The surface our binder covered was a patch of two helices, rich in alanine, together with neighbouring loops and a little strand. It belonged to a bacterial protein of the glyoxalase/bleomycin resistance protein/dioxygenase family.

The target had this sequence: MDEQPYAAAITFVPVADLHASAVCYGAALGLPLVLDQGGIHIYRVARGGYLGLCQQAAPPIADDRLILTIVTADVDAVYQRLVAAGITTDGPPRENPRYRIYHFFARDPDGYRLEVQRFLHPFDGDERQTR

We started from this 69-residue minibinder: DDEEEVRRIRKELLKALKRVGLSEGDANAAEIVVESGSVKHMIAVLRAIAAAHPDAEVGRLKRRLEALQ

Co-folded model of the target and the binder:
Amino acid sequence: MDEQPYAAAITFVPVADLHASAVCYGAALGLPLVLDQGGIHIYRVARGGYLGLCQQAAPPIADDRLILTIVTADVDAVYQRLVAAGITTDGPPRENPRYRIYHFFARDPDGYRLEVQRFLHPFDGDERQTR
Amino acid sequence: DDEEEVRRIRKELLKALKRVGLSEGDANAAEIVVESGSVKHMIAVLRAIAAAHPDAEVGRLKRRLEALQ
């Protein structure tokens, strides 16, 4: 294992409504809320990886150049939970042979692109799927 | 009254979320919605939970909320 001086990475994005975000990231995706600072919520996505949500008065304009990608063995189960919660998806999970992944895309409540995927090959960050 | 019924459902939902088997840490974000979110967002939370954890009490609470829509 390479030693790193950095303990974590956090991606912050503005959101219009922390309750709507909690439906997506908390309930549907099952991510633990690890920090609540009033208008800022931080969810743990993986060991050392976090998503921060900053509530703002004006709705943000989602940037299609950003993809929030979550890697999991449980792609089908996550898909069903997102659909049940009313989160828009681009259809059921499918393979993409070019990148050797099994995945789908969704739009979070603010319109950010969300990707849920599994690699079909060994992946360095895939500790929970390593046997 | 509807407001009173919603308050009763919130209280029952908070208890039910703890029993679904989610850790307290993992359930905190969902509890934010139940404590102060809209009826619409509470229904969305319950649908997500039911998709992964079928539970008759959660289903009944969801239907009570839907009846108020």

Every structure and outcome here was computed, with predictions standing in for experiments. Each variant made one swap in the best design so far, which I'll call the reference.

We began with R47V, in the binder's third helix, and predicted binding stayed put. The arginine had rested against target A84, whereas valine only grazed A84 and A85. Contacts elsewhere came and went, so the long side chain seemed dispensable, but with nothing gained overall, R47 stayed.

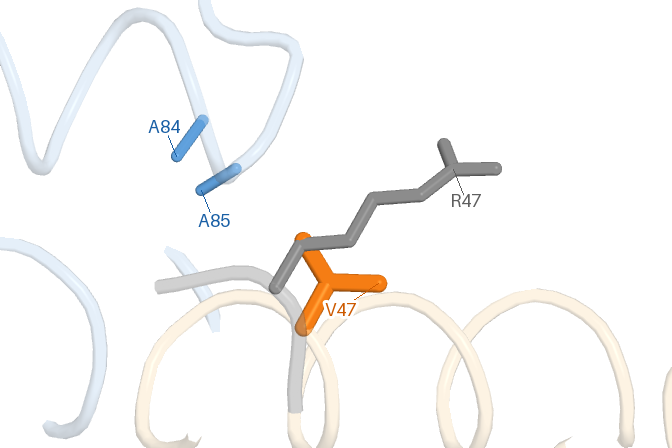
Binder swap R47V beside target A84 and A85, with the old side chain gray, the new one orange and target residues blue. Each close-up shows one of several predicted models, with close polar atoms joined by dashes; the discussion ignores those that don't recur across predictions.

One turn along came A51V, and the computed verdict was strongly stabilizing for binding. Alanine had touched target R81, and valine reached both R81 and Q80. Its extra methyl groups probably covered more of the nonpolar stems of those polar side chains. V51 went into the reference.

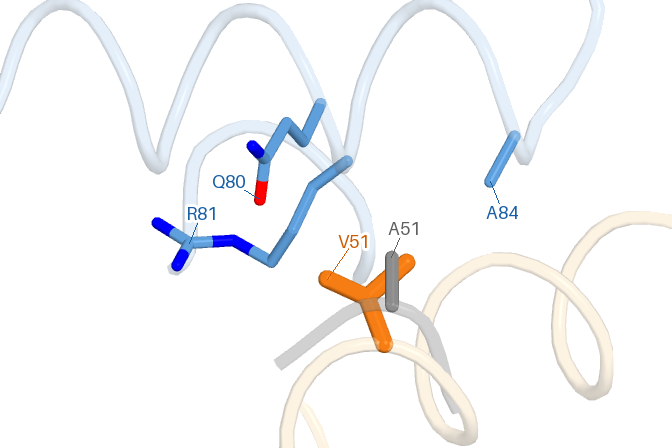
Binder swap A51V beside target Q80, R81 and A84.

With D26E, in the second helix, the binder was predicted to outperform the reference by a wide margin. Aspartate and glutamate both merely brushed target G26 and A27, so the contacts offered little explanation. The extra methylene may have placed the charge more comfortably. We carried E26 forward.

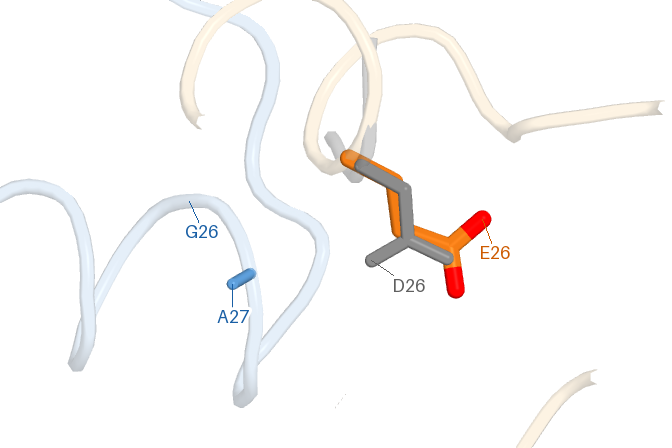
Binder swap D26E beside target G26 and A27.

At the same position, E26Y sent predicted binding sharply down. Tyrosine touched more than glutamate had, lying against target G26, A27 and G30 and hydrogen bonding to the A27 backbone. But binder N28 lost its hold on target L33, and binder E24 left target P32. Accommodating the ring apparently disturbed the fit along that loop, and we kept glutamate.

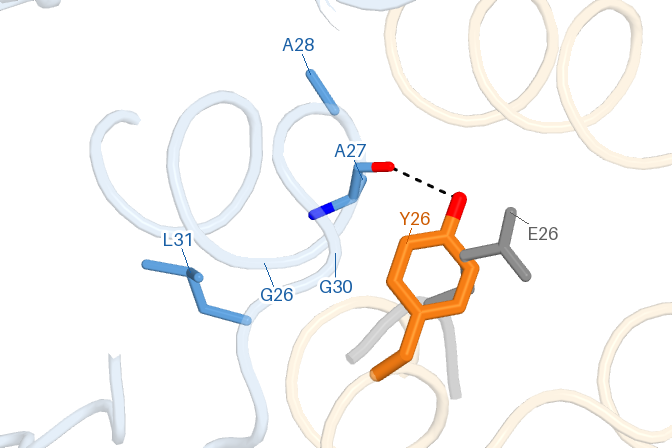
Binder swap E26Y beside target G26, A27, A28, G30 and L31.

For H41A, in the binder's third helix, the modelled verdict was destabilizing. Histidine had spanned target H19, A20 and V23, while alanine hardly reached V23. Binder S36 also lost its hydrogen bond to target H19. A methyl group was probably too small to cover this stretch, so histidine remained.

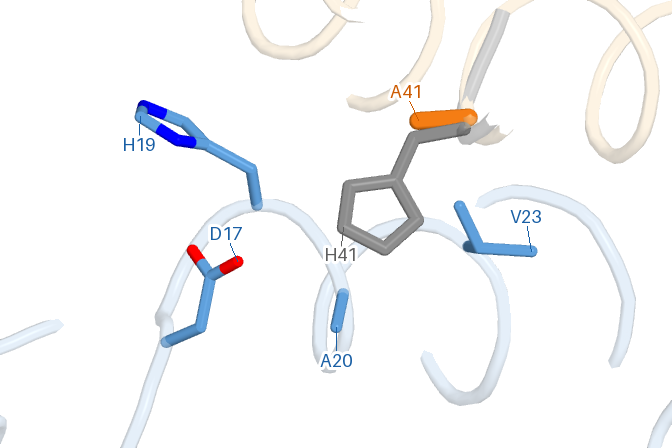
Binder swap H41A beside target D17, H19, A20 and V23.

The S36Y variant, altered in the loop between the binder's second and third helices, fell far short of the reference in the prediction. Serine had hydrogen bonded to target H19, which tyrosine only skimmed. Both carry a hydroxyl, but tyrosine presumably held it too far out to make that bond. We retained serine.

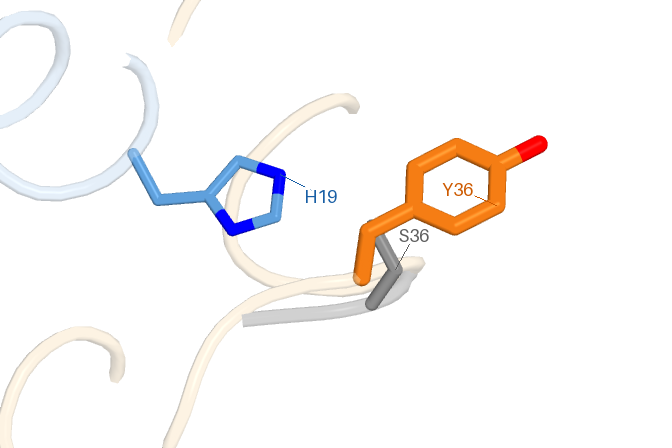
Binder swap S36Y beside target H19.

Back in the third helix, A48D made computed binding drop steeply. Alanine had nestled against target A27. The variant could not be placed reliably on the target, so I had no new contacts to interpret. One plausible cause was the cost of stripping water from a carboxylate at an alanine-rich site. The swap was dropped.

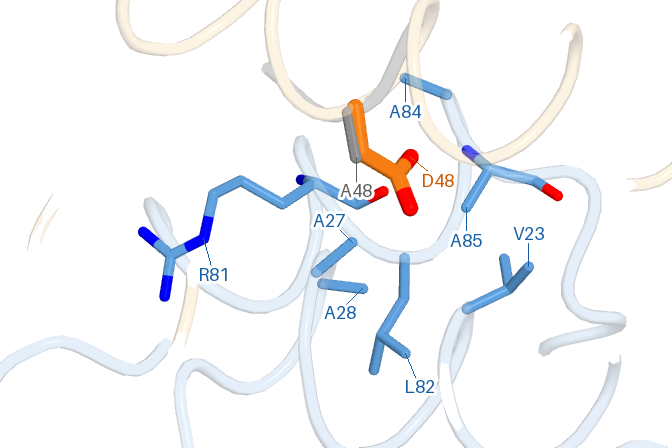
Binder swap A48D, overlaid on the reference pose, near target V23, A27, A28, R81, A84 and A85.

Then came A48E, predicted to be strongly destabilizing for binding. Glutamate reached beyond target A27 to A28 and A85, even hydrogen bonding to the A85 backbone, but binder H41, A44 and V45 each lost packing. A large, charged group seemed to fit only at its neighbours' expense, and A48 stayed.

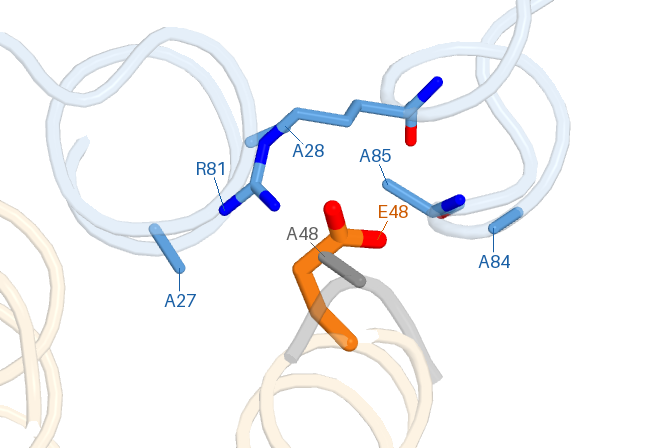
Binder swap A48E beside target A27, A28, R81, A84 and A85.

With K15A, in the first helix, the modelled binder performed like the reference. Neither lysine nor alanine made lasting contact with the target, which fitted the outcome, although some packing by the binder's third helix slipped. We left K15 in place.

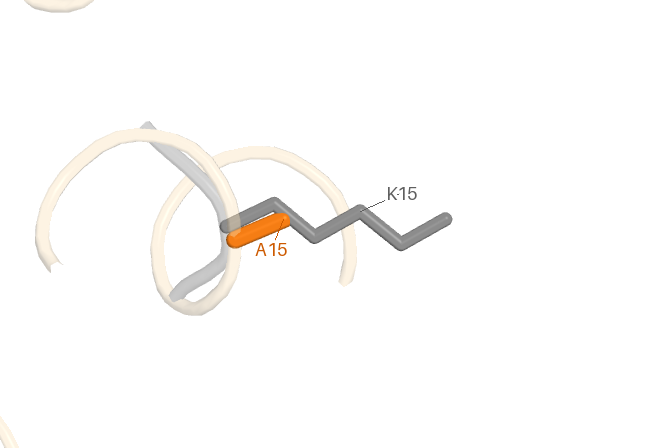
Binder swap K15A, with no target residue near enough to draw.

With A48S, expected binding held steady. Serine traded alanine's contact with target A27 for one with A85, plus a hydrogen bond to the backbone of target R81. Set beside the acids, this suggested that the site tolerated some polarity in a small, uncharged side chain. The reference was unchanged.

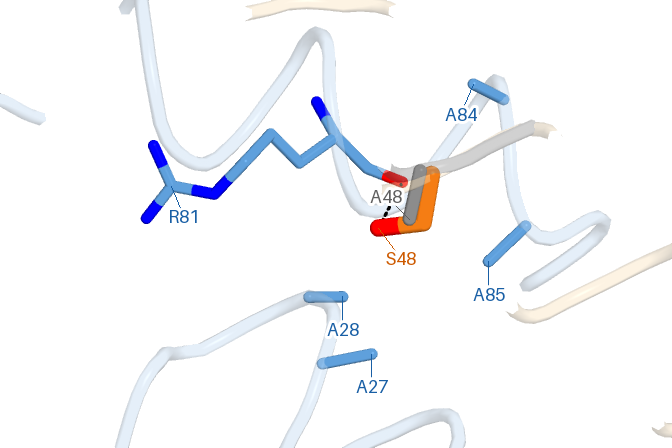
Binder swap A48S beside target A27, A28, R81, A84 and A85.

For G25Y, in the second helix, the computed verdict was heavily destabilizing. Glycine had sat lightly over target G26, A27 and the loop from G30 to P32. Tyrosine pressed against that loop, while binder E24 and N28 lost their contacts with target P32 and L33. As with E26Y, the ring probably acted as a wedge, so we kept glycine.

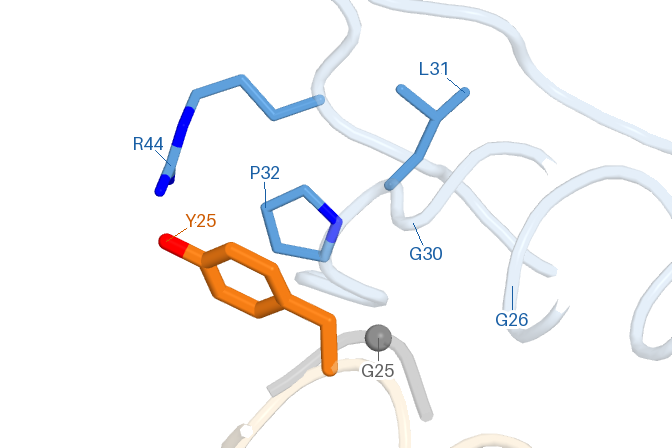
Binder swap G25Y beside target G26, G30, L31, P32 and R44.

A turn further on, N28I was predicted to underperform the reference. Isoleucine still leaned on target L33, but it lacked the amide with which asparagine had hydrogen bonded to that residue's backbone. The exposed loop backbone apparently needed a polar partner. N28 remained.

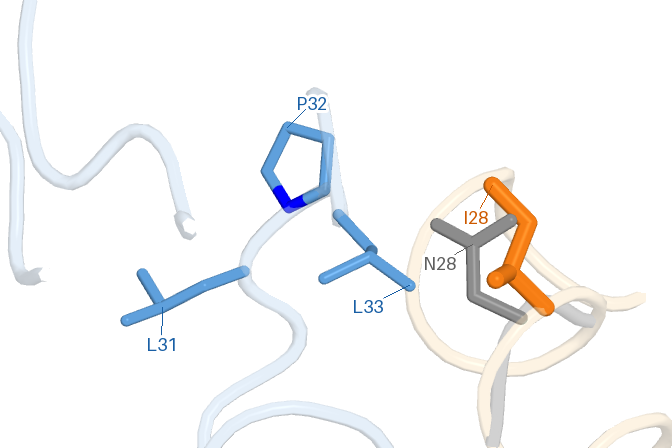
Binder swap N28I beside target L31, P32 and L33.

With E24Y, near the start of that helix, modelled binding went down. Tyrosine lay against target P32 just as glutamate had, so the contacts did not explain the loss. Removing a negative charge near target R44 was one possibility, though no salt bridge had been seen there. We stayed with glutamate.

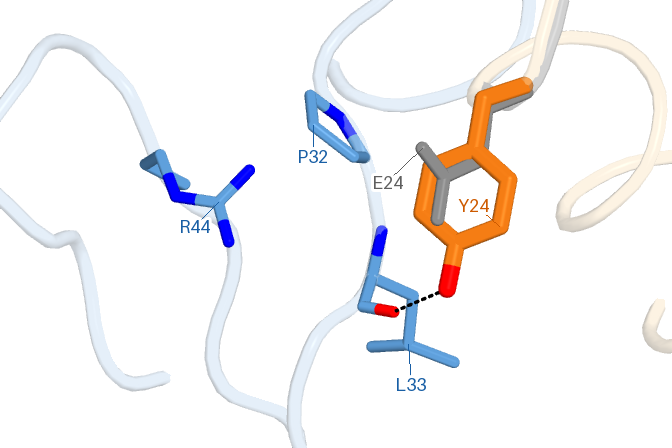
Binder swap E24Y beside target P32, L33 and R44.

Next was A52D, in the third helix, and the predicted verdict was stabilizing. Alanine had scarcely reached target R81, whereas aspartate formed a salt bridge with it. That charge pairing probably outweighed some packing lost by binder H41 and V45. D52 joined the reference.

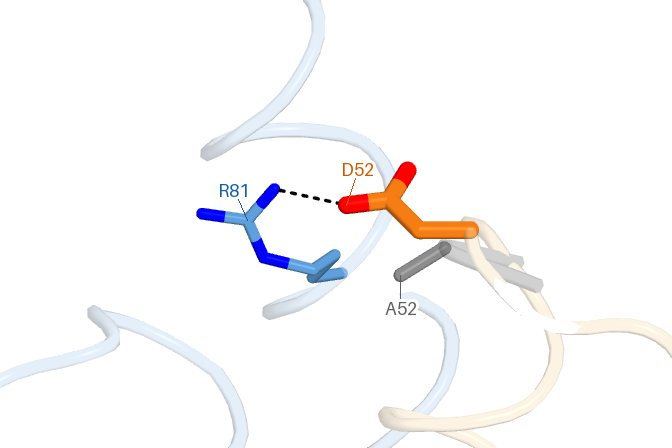
Binder swap A52D beside target R81.

E26D restored the starting residue in the second helix, and the computed binder badly underperformed the reference. Glutamate had grazed target G26 and A27; aspartate grazed G26, G30 and L31, and binder E24 came off target P32. The preference for glutamate thus held in this background too, still without a clear structural cause. E26 stayed.

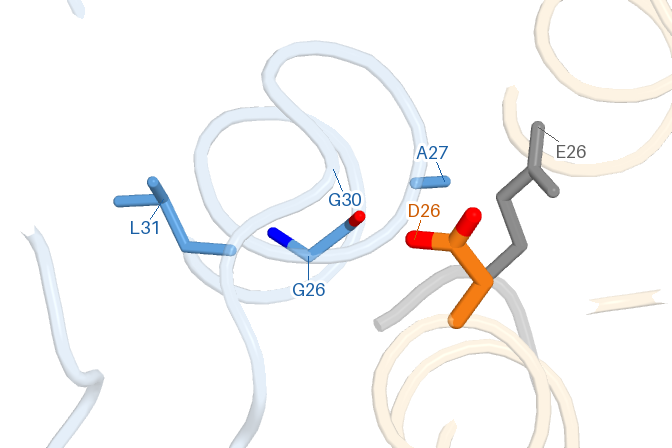
Binder swap E26D beside target G26, A27, G30 and L31.

With V45G, in the third helix, predicted binding fell. Valine had sat against target V23, while glycine made only glancing contact with V23 and A27. The swap likely cost both nonpolar packing and helix stability, since glycine loosens a backbone. We kept valine.

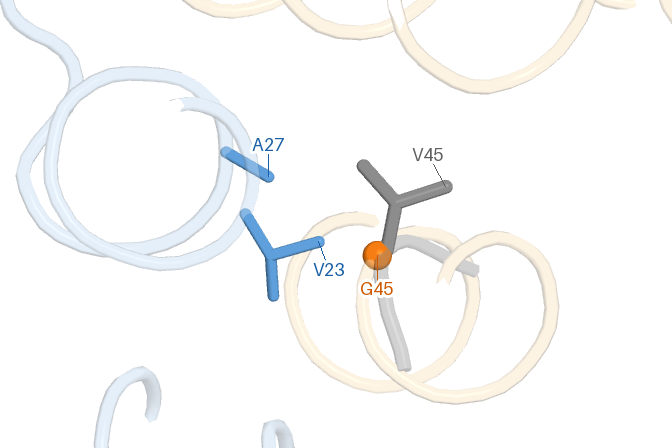
Binder swap V45G beside target V23 and A27.

For D52E, the modelled verdict was neutral. Glutamate preserved the salt bridge to target R81 and added some packing against it. Here, unlike at binder position 26, the length of the acid seemed to matter little, and D52 remained.

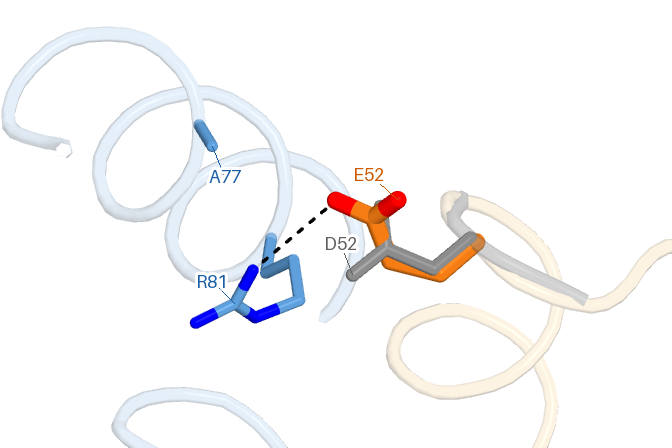
Binder swap D52E beside target A77 and R81.

The best design overall therefore carried A51V, D26E and A52D. It ranked far above the start in predicted binding, and its interface was modelled with confidence.

Its sequence was: DDEEEVRRIRKELLKALKRVGLSEGEANAAEIVVESGSVKHMIAVLRAIAVDHPDAEVGRLKRRLEALQ

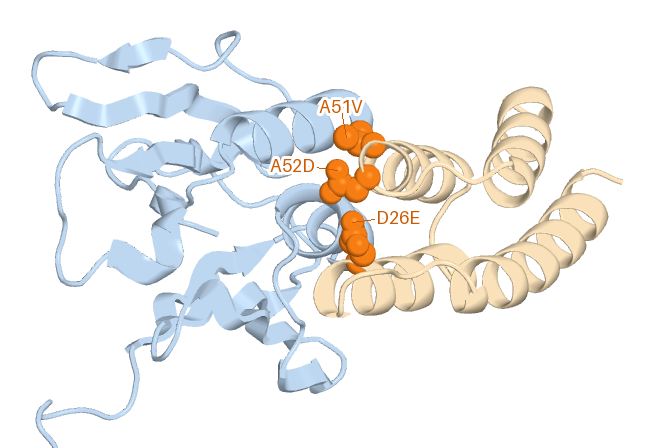
The whole final complex, with the target pale blue, the binder pale orange and the changed side chains E26, V51 and D52 as orange spheres.

So what did this target want from a binder? Along the binder's third helix, the predictions favored valine at 51 against target Q80 and R81, and either acid at 52 to pair with R81. They preferred histidine to alanine at 41 and valine to glycine at 45, covering target A20 and V23. Binder position 48 called for something small and uncharged, alanine or serine, while 47 and the distant 15 tolerated the swaps tried.

In the binder's second helix and the following loop, the predictions favored glutamate at 24 and especially 26, glycine at 25, asparagine at 28 for the backbone of target L33, and serine at 36 for target H19. They argued against acids at binder position 48 and against tyrosine at 24, 25, 26 or 36. On this surface, extra contact from a bulky side chain was a poor trade when the hydrogen bond to the target's loop was lost with it.